Side-chain substitutions in a minibinder against an S1 domain protein

The target is an S1 RNA-binding domain-containing protein from an unclassified Streptomyces.

Target sequence: MTRGEIRTGTVTSIAPYGVFVDIGGTEGMINAAELSWQSFAQCTDVVEVGQEVTVEVLDVDLARERISLSRKALLEDPLPSFVPRVGEIVSGRVTKLVPFGAFVRIGGGEDGFEGLVHNSELAEGAVARPEDVVAVGDELVVKITQVDRERHRMALSHRQTFGPAACAPEEDR

Starting binder sequence: GYRVYLIYLDPKTGYPLDEEYADVVLNEDGTATVKVGDYYFLVTLDSDGELDVFDTDDPDNPYDDYSYNVYLPGYTAVVRELQ

A model of the two together, with the target as the first chain:
């Protein structure tokens, strides 16, 4: 078994720091940082015990019997593709609510990405709690306002889709 | 209350080396900011009734400077409810 090798394996157990995988009679671990480009709160949000996964071997430490695996290495990071789309108005689906806003998924599959609509961007007026304005599963029209590659996040606004643009450009509306 | 564990990871293998923790009580809005080791975390109760942990560099304004706390180099964090 060598670095860069691609294997299909079965998830055997899940810890907070990673996912253990049987890759043909040998066990490796996908560190949580190597599991998915998508946002997730815990590894059980992405995979479950008994699931088949395809991984790339990152490192083999035979002395400690440790094999480091990556699922991310076989996927493209979707976030860079959103950089030229800042300013676009698109439809997304509300996936989760937290006290400070609503997470909204733009696009589907491996090409999509989840961004945040802060409470201040959910409506014209004050929003005390996002559940007063939206619900999980709702489709929501949003403007992509920022892509932060350093923090791997995307900011969205529902409020900025209301009426005409804040400034009236000379050429185009 | 809640306990936030900071799990330090082997940079080569990703396996756990050590851990620290700090205990926190959520504010009335369902959030809290906590320092564990040299790192700051924003803890929130989400719409699924689960706790989320976000990494933040600005504990006074975490909503403007957060990462979804999935995985940062060299550590991870997990929150658990205390009995």
């Amino acid at each position: 078994m060598t670095r860069g090798e691609i294997r299909t394996g079965t998830v055997t157990s899940i810890a907070p720091y990673g996912v253990f995988v049987d890759i043909g009679g040998t066990e490796g671990m996908i560190n949580a940082a190597e599991l998915s480009w998508q946002s997730f709160a815990q590894c059980t949000d992405v995979v479950e015990v008994g699931q088949e996964v395809t991984v790339e071997v990152l490192d083999v430490d035979l002395a400690r019997e440790r094999i480091s695996l990556s699922r991310k290495a076989l996927l493209e990071d979707p976030l860079p593709s959103f950089v030229p789309r800042v300013g676009e108005i698109v439809s997304g689906r509300v996936t989760k609510l937290v006290p400070f806003g609503a997470f909204v998924r733009i696009g589907g599959g491996e090409d999509g990405f989840e961004g945040l609509v802060h409470n201040s961007e959910l409506a014209e007026g004050a929003v005390a709690r996002p559940e007063d304005v939206v619900a999980v599963g709702d489709e929501l029209v949003v403007k992509i306002t920022q892509v932060d590659r350093e923090r791997h996040r995307m900011a969205l606004s529902h409020r900025q889709t209301f009426g005409p643009a804040a400034c009236a450009p000379e050429e185009d509306r | 209350g809640y306990r936030v564990y900071l799990i330090y990871l082997d940079p080569k293998t990703g396996y756990p080396l050590d851990e620290e923790y700090a205990d926190v009580v959520l504010n009335e809005d369902g959030t809290a900011t906590v320092k564990v080791g040299d790192y700051y975390f924003l803890v929130t109760l989400d719409s699924d009734g689960e706790l989320d942990v976000f990494d933040t560099d600005d504990p006074d304004n975490p909503y403007d400077d957060y990462s979804y706390n999935v995985y940062l180099p060299g550590y991870t964090a997990v929150v658990r409810e205390l009995q």

All structures and binding effects described here are computed predictions, not measurements.

1. The first design makes two binder substitutions, T13Q and P16R, and predicted binding is much weaker. In the starting binder, the backbone of T13 hydrogen-bonds to target S68, while P16, in the same loop, rests against target Y17. The variant cannot be placed reliably on the target, and neither substitution can be singled out. The starting binder remains the incumbent, the best design so far.

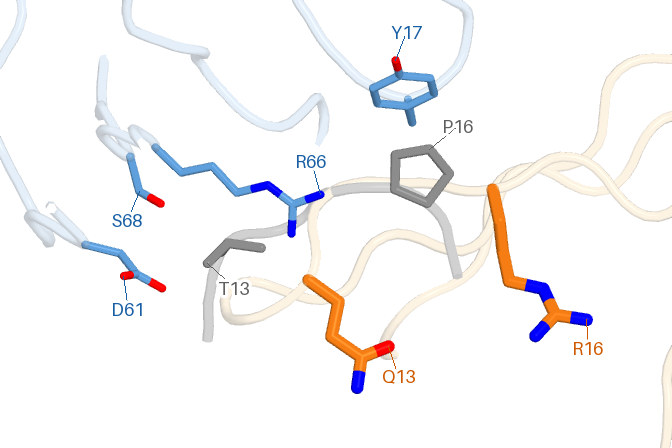
T13Q and P16R overlaid on the earlier pose, with old side chains gray, new ones orange, and target Y17, D61, R66 and S68 blue. These views use one predicted model apiece and draw its polar contacts as dashes; the text follows the consensus of the predictions, so the two can differ.

2. With T13S and D52Y, computed binding goes up. S13 keeps the backbone hydrogen bond to target S68. On the binder's fifth strand, D52's salt bridge to target K96 gives way to a tyrosine lying against K96 and target A41. The ring's broad surface may repay the lost charge pair, although the two substitutions cannot be credited separately. Both pass into the new incumbent.

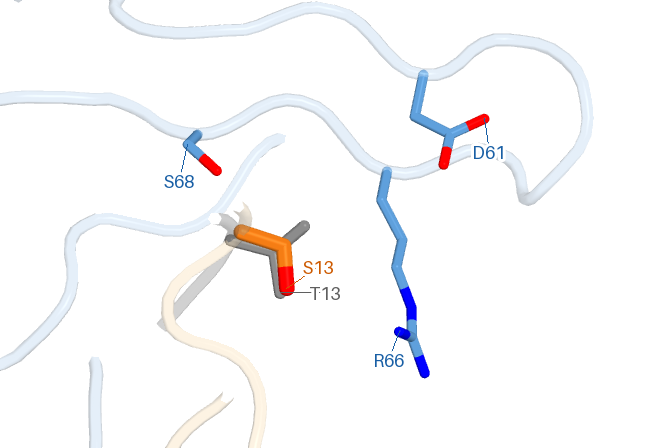
T13S beside target D61, R66 and S68.

3. T44M, on the binder's fourth strand, is inferior by the score. Threonine contacts target V98, and methionine extends to P99 and F100 as well. However, binder L42 loses target F100 and binder F54 loses target F103, suggesting that the extra reach disturbs neighbouring packing. T44 stays.

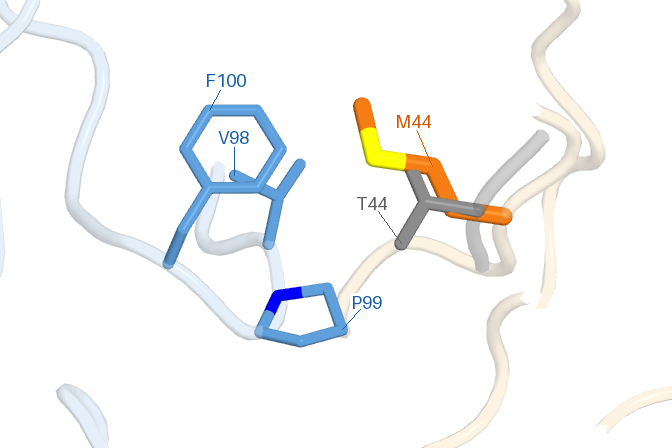
T44M with target V98, P99 and F100.

4. The modelled interface deteriorates sharply with P16W. Tryptophan meets target Y17, as proline does, and the only loss is between binder S67 and target R151, so the contacts explain little. Proline's compact, rigid ring may help shape this binder loop, and it is retained.

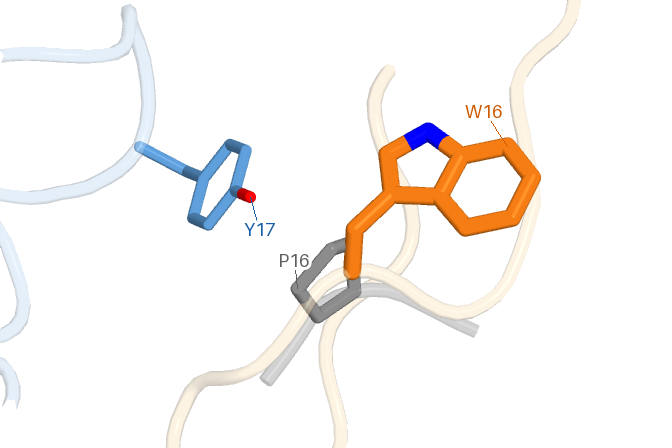
P16W next to target Y17.

5. S67P is expected to reduce affinity. This position on the binder's sixth strand exchanges contact with target R151 for F100. Binder D65 loses its salt bridge to R151 and takes over from D64 in hydrogen-bonding to target R153. Proline, which lacks a backbone NH, plausibly distorts the strand. The incumbent stands.

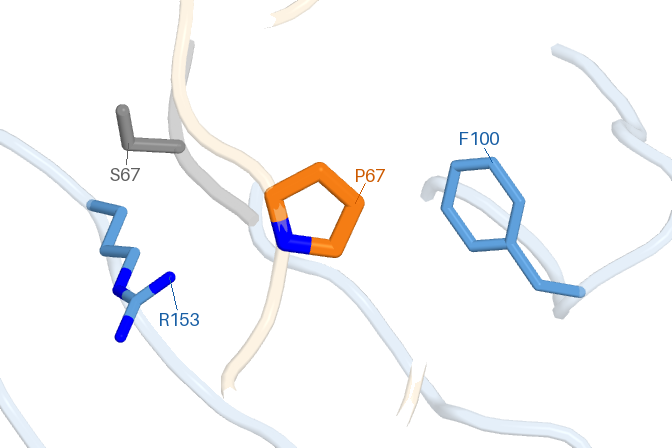
S67P with target F100 and R153, the old binder overlaid on the new pose.

6. Computed binding goes down steeply with Y15R. The binder's loop tyrosine lies against target M29 and R66. Arginine keeps both contacts but brings its positive charge close to that of R66, making repulsion a likely cause. Y15 is kept.

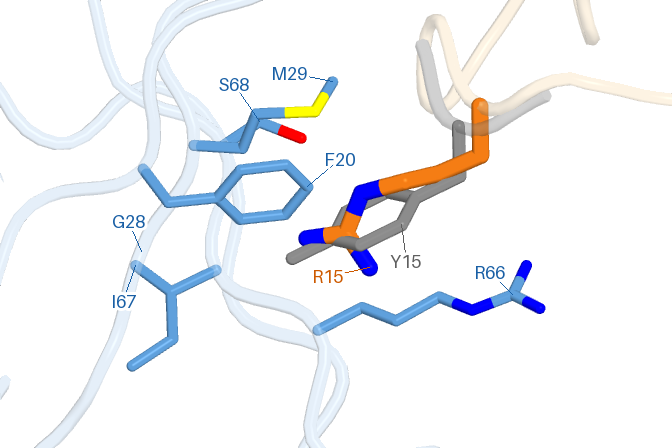
Y15R among target F20, M29, R66 and their neighbours.

7. The next design carries T44W, and its predicted binding is weaker. Like methionine, tryptophan reaches beyond target V98 to P99 and F100, and binder F54 again loses target F103. Binder Y66 also parts from target L116. Bulk here appears to cost packing elsewhere, and the design is dropped.

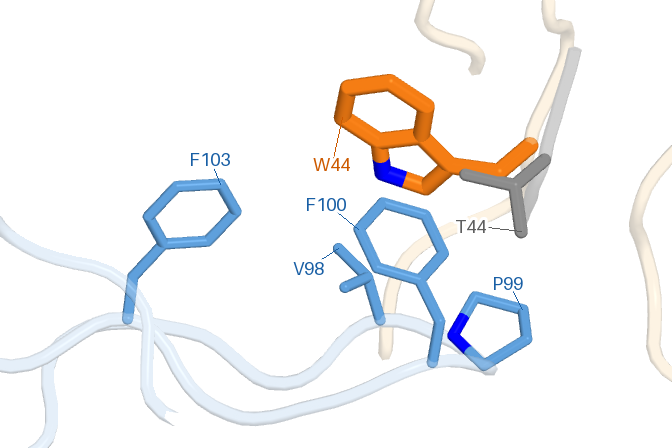
T44W with target V98, P99, F100 and F103.

8. Pairing Y15W with T44V gives a design that is inferior by the score. W15 adds target F20 to the tyrosine's contacts with M29 and R66, and V44 adds target F100 to V98, while binder S67 loses target R151. More hydrophobic contact is apparently not enough, though either substitution could be responsible. Neither is carried forward.

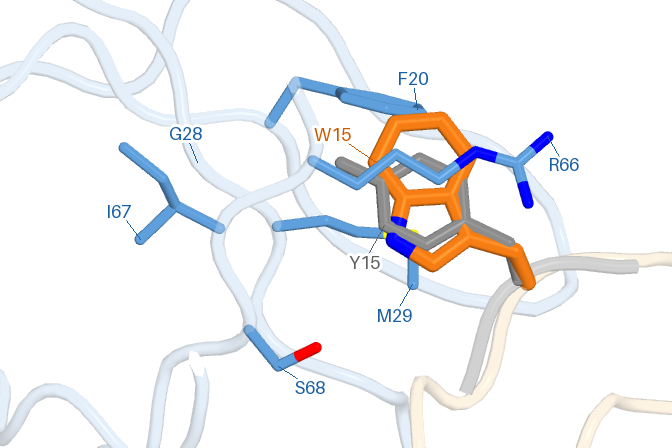
Y15W among target F20, M29, R66 and nearby residues.

9. L72Y leaves predicted binding essentially unchanged. Leucine in this binder loop only grazes target A33, and tyrosine merely brushes A33 and N31. The position seems too peripheral for the exchange to matter, and the incumbent keeps L72.

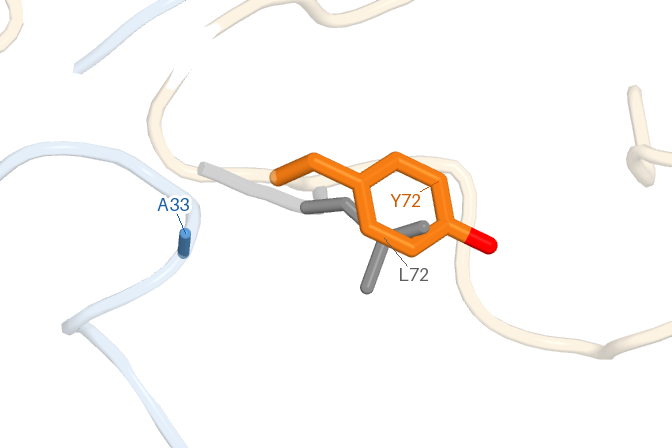
L72Y near target A33.

10. With L9I and D46E, the modelled interface deteriorates. Binder residue 9 stays at the fringe of target Y17 and N31. On the fourth strand, E46 presses on target V98, which aspartate only skims, and the adjacent binder S47 loses its packing and backbone hydrogen bond with target L97. The longer side chain may disrupt that pairing, but its effect is not isolated. Both substitutions are discarded.

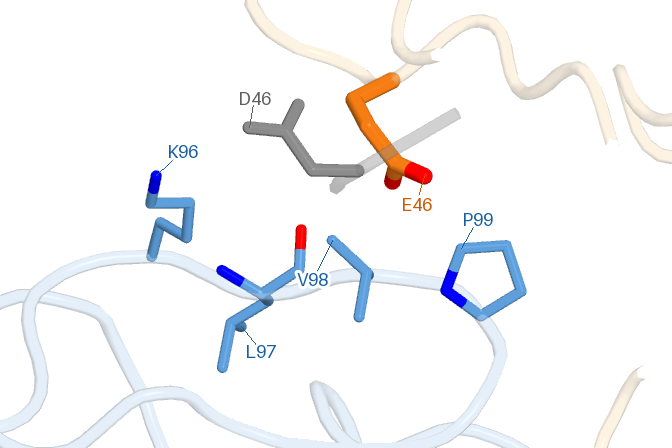
D46E beside target K96, L97, V98 and P99.

11. S13F is expected to enhance affinity. Where serine offers a backbone hydrogen bond to target S68, phenylalanine spreads across target D59, V60, D61, R66 and S68. Even charged side chains have carbon segments that a ring can cover, which probably contributes to the gain. Binder G14 loses its hydrogen bond to target N31, while binder V70 gains a backbone pairing with target A33. This design becomes the incumbent.

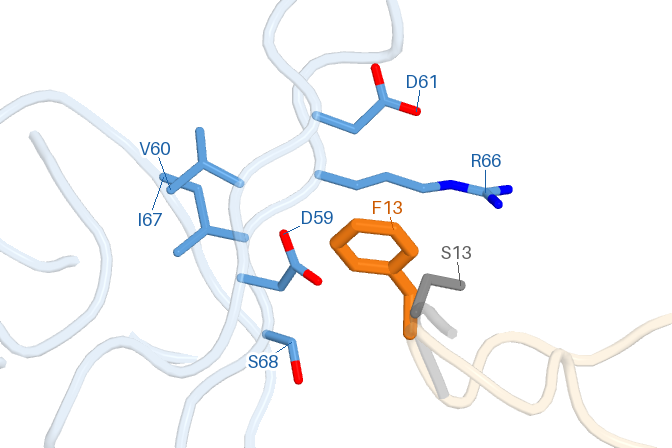
S13F with target D59, V60, D61, R66, I67 and S68.

12. D46F makes predicted binding far weaker. Aspartate has only glancing contact with target K96, L97 and V98, whereas phenylalanine sits against K96 and V98. Binder Y68 loses its hydrogen bond to K96, and binder V70 loses its hold on target A32 and A33. As with glutamate, a larger residue here may shift the binder out of other interactions. D46 remains.

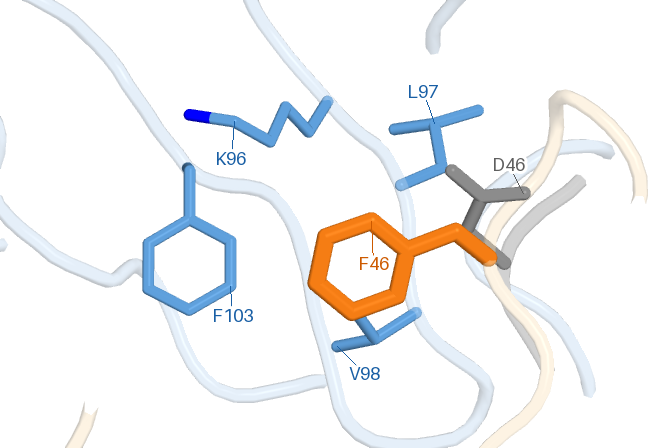
D46F beside target K96, L97, V98 and F103.

13. The K12H design is markedly inferior by the score. The binder's loop lysine lies along target D59 and forms a salt bridge with it. Histidine, shorter and mostly neutral, hardly reaches D59, and binder Y68 also loses target F40 and A41. The charge pair appears important, and K12 is retained.

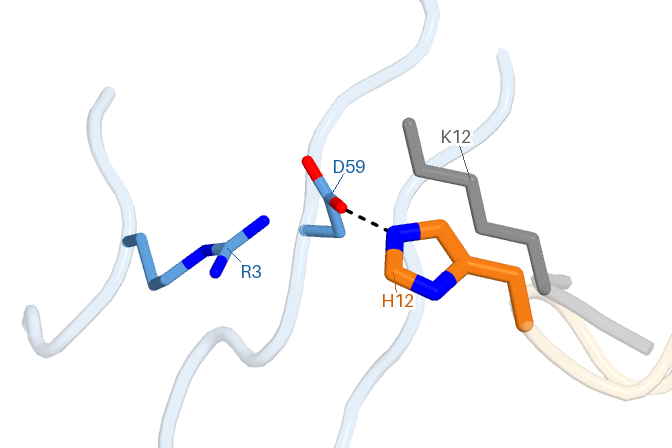
K12H with target R3 and D59.

14. Computed binding goes down with D29E. Either acid in this binder loop only skirts target P99. Elsewhere, binder Y71 gains contacts with target A32, A33 and A41, while binder Y66 and Y68 lose some packing. The local contacts offer no clear explanation. The incumbent is unchanged.

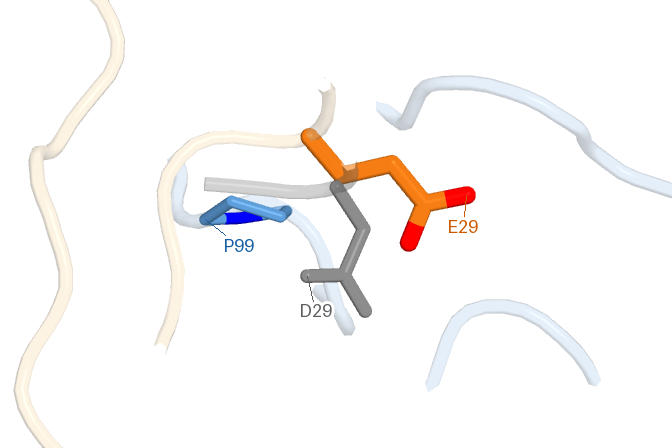
D29E near target P99.

15. G14S is expected to reduce affinity greatly. Glycine only brushes target Y17, M29 and N31, whereas serine fits against N31 and hydrogen-bonds to it. Yet binder Y63 loses its backbone bond to target H118, and binder Y68 loses target F40 and A41. The loop may need glycine's small size or backbone freedom more than a new bond, and G14 stays.

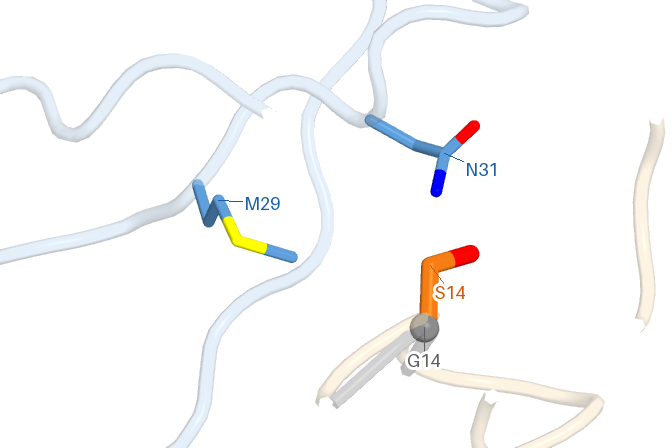
G14S with target M29 and N31.

16. Predicted binding is weaker with D57S. The binder's loop aspartate forms a salt bridge with target R151, but serine finds no lasting partner. Binder S47 also separates from target L97. Loss of the complementary charge is the simplest interpretation, and the substitution is not adopted.

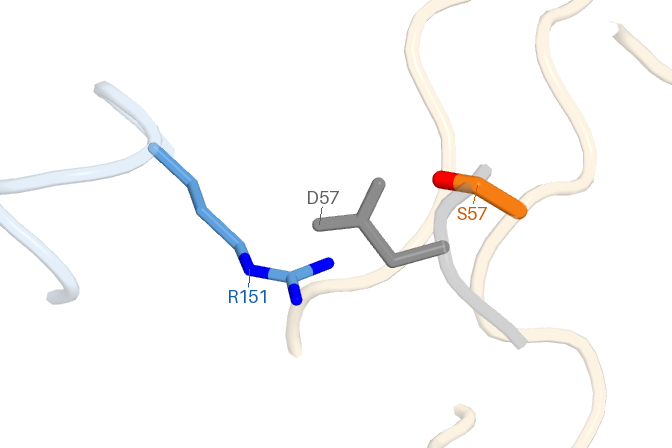
D57S near target R151.

17. When L9M is combined with Y71F, the modelled interface deteriorates. M9 contacts target Y17 as leucine does. Y71 hydrogen-bonds to the target backbone at Q38, S39 and F40, whereas phenylalanine, lacking the hydroxyl, simply rests on target A32, F40 and A41. Binder F13 also loses target V60, R66 and S68. The missing hydroxyl is a plausible cause, although L9M may contribute. Neither is kept.

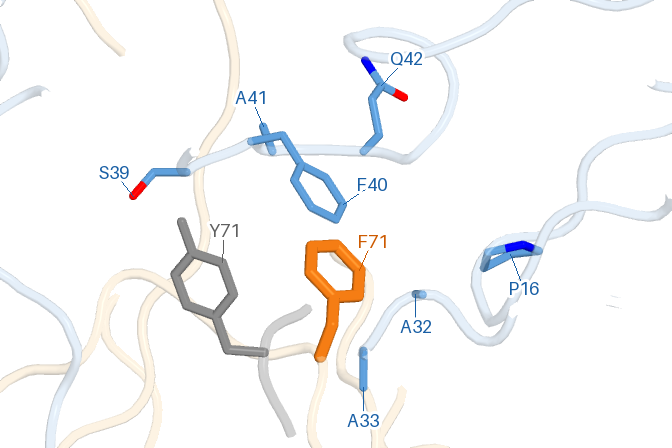
Y71F among target A32, A33, S39, F40, A41 and their neighbours.

The best design overall is design 11, which differs from the start by T13F and D52Y and has much stronger predicted binding.

Final binder sequence: GYRVYLIYLDPKFGYPLDEEYADVVLNEDGTATVKVGDYYFLVTLDSDGELYVFDTDDPDNPYDDYSYNVYLPGYTAVVRELQ

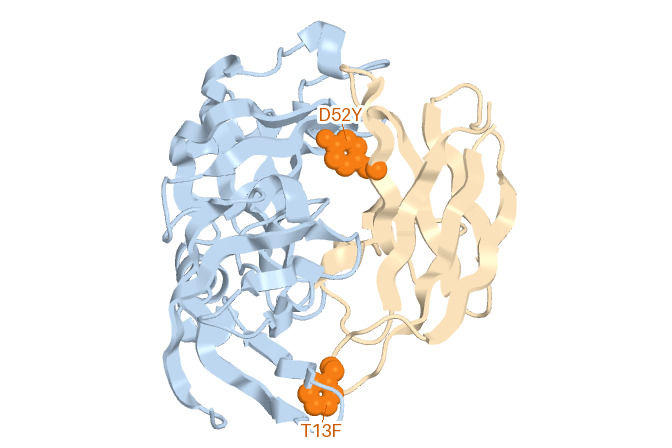
The final complex, with the target pale blue, the binder pale orange, and the substituted side chains F13 and Y52 as orange spheres.

The predictions favor a binder loop with a positive residue at 12 for target D59, phenylalanine at 13 over the surface around target V60 and R66, glycine at 14, tyrosine at 15 against target M29 and R66, and proline at 16 against target Y17.

Elsewhere they favor modest side chains at binder 44 and 46, near target V98, and an acid at 57 for target R151. Binder Y52 against target K96 and Y71 bonded to the target backbone at Q38 to F40 also fit, though each is tested only alongside another substitution. Binder F54, Y66 and Y68 supply aromatic contacts that several lower-ranked designs lose.

The changes to avoid, by these predictions, are a positive charge at binder 15, proline at 67, and added bulk at 14, 16, 44 or 46, where a new local contact, if one forms, tends to come with losses elsewhere in the interface.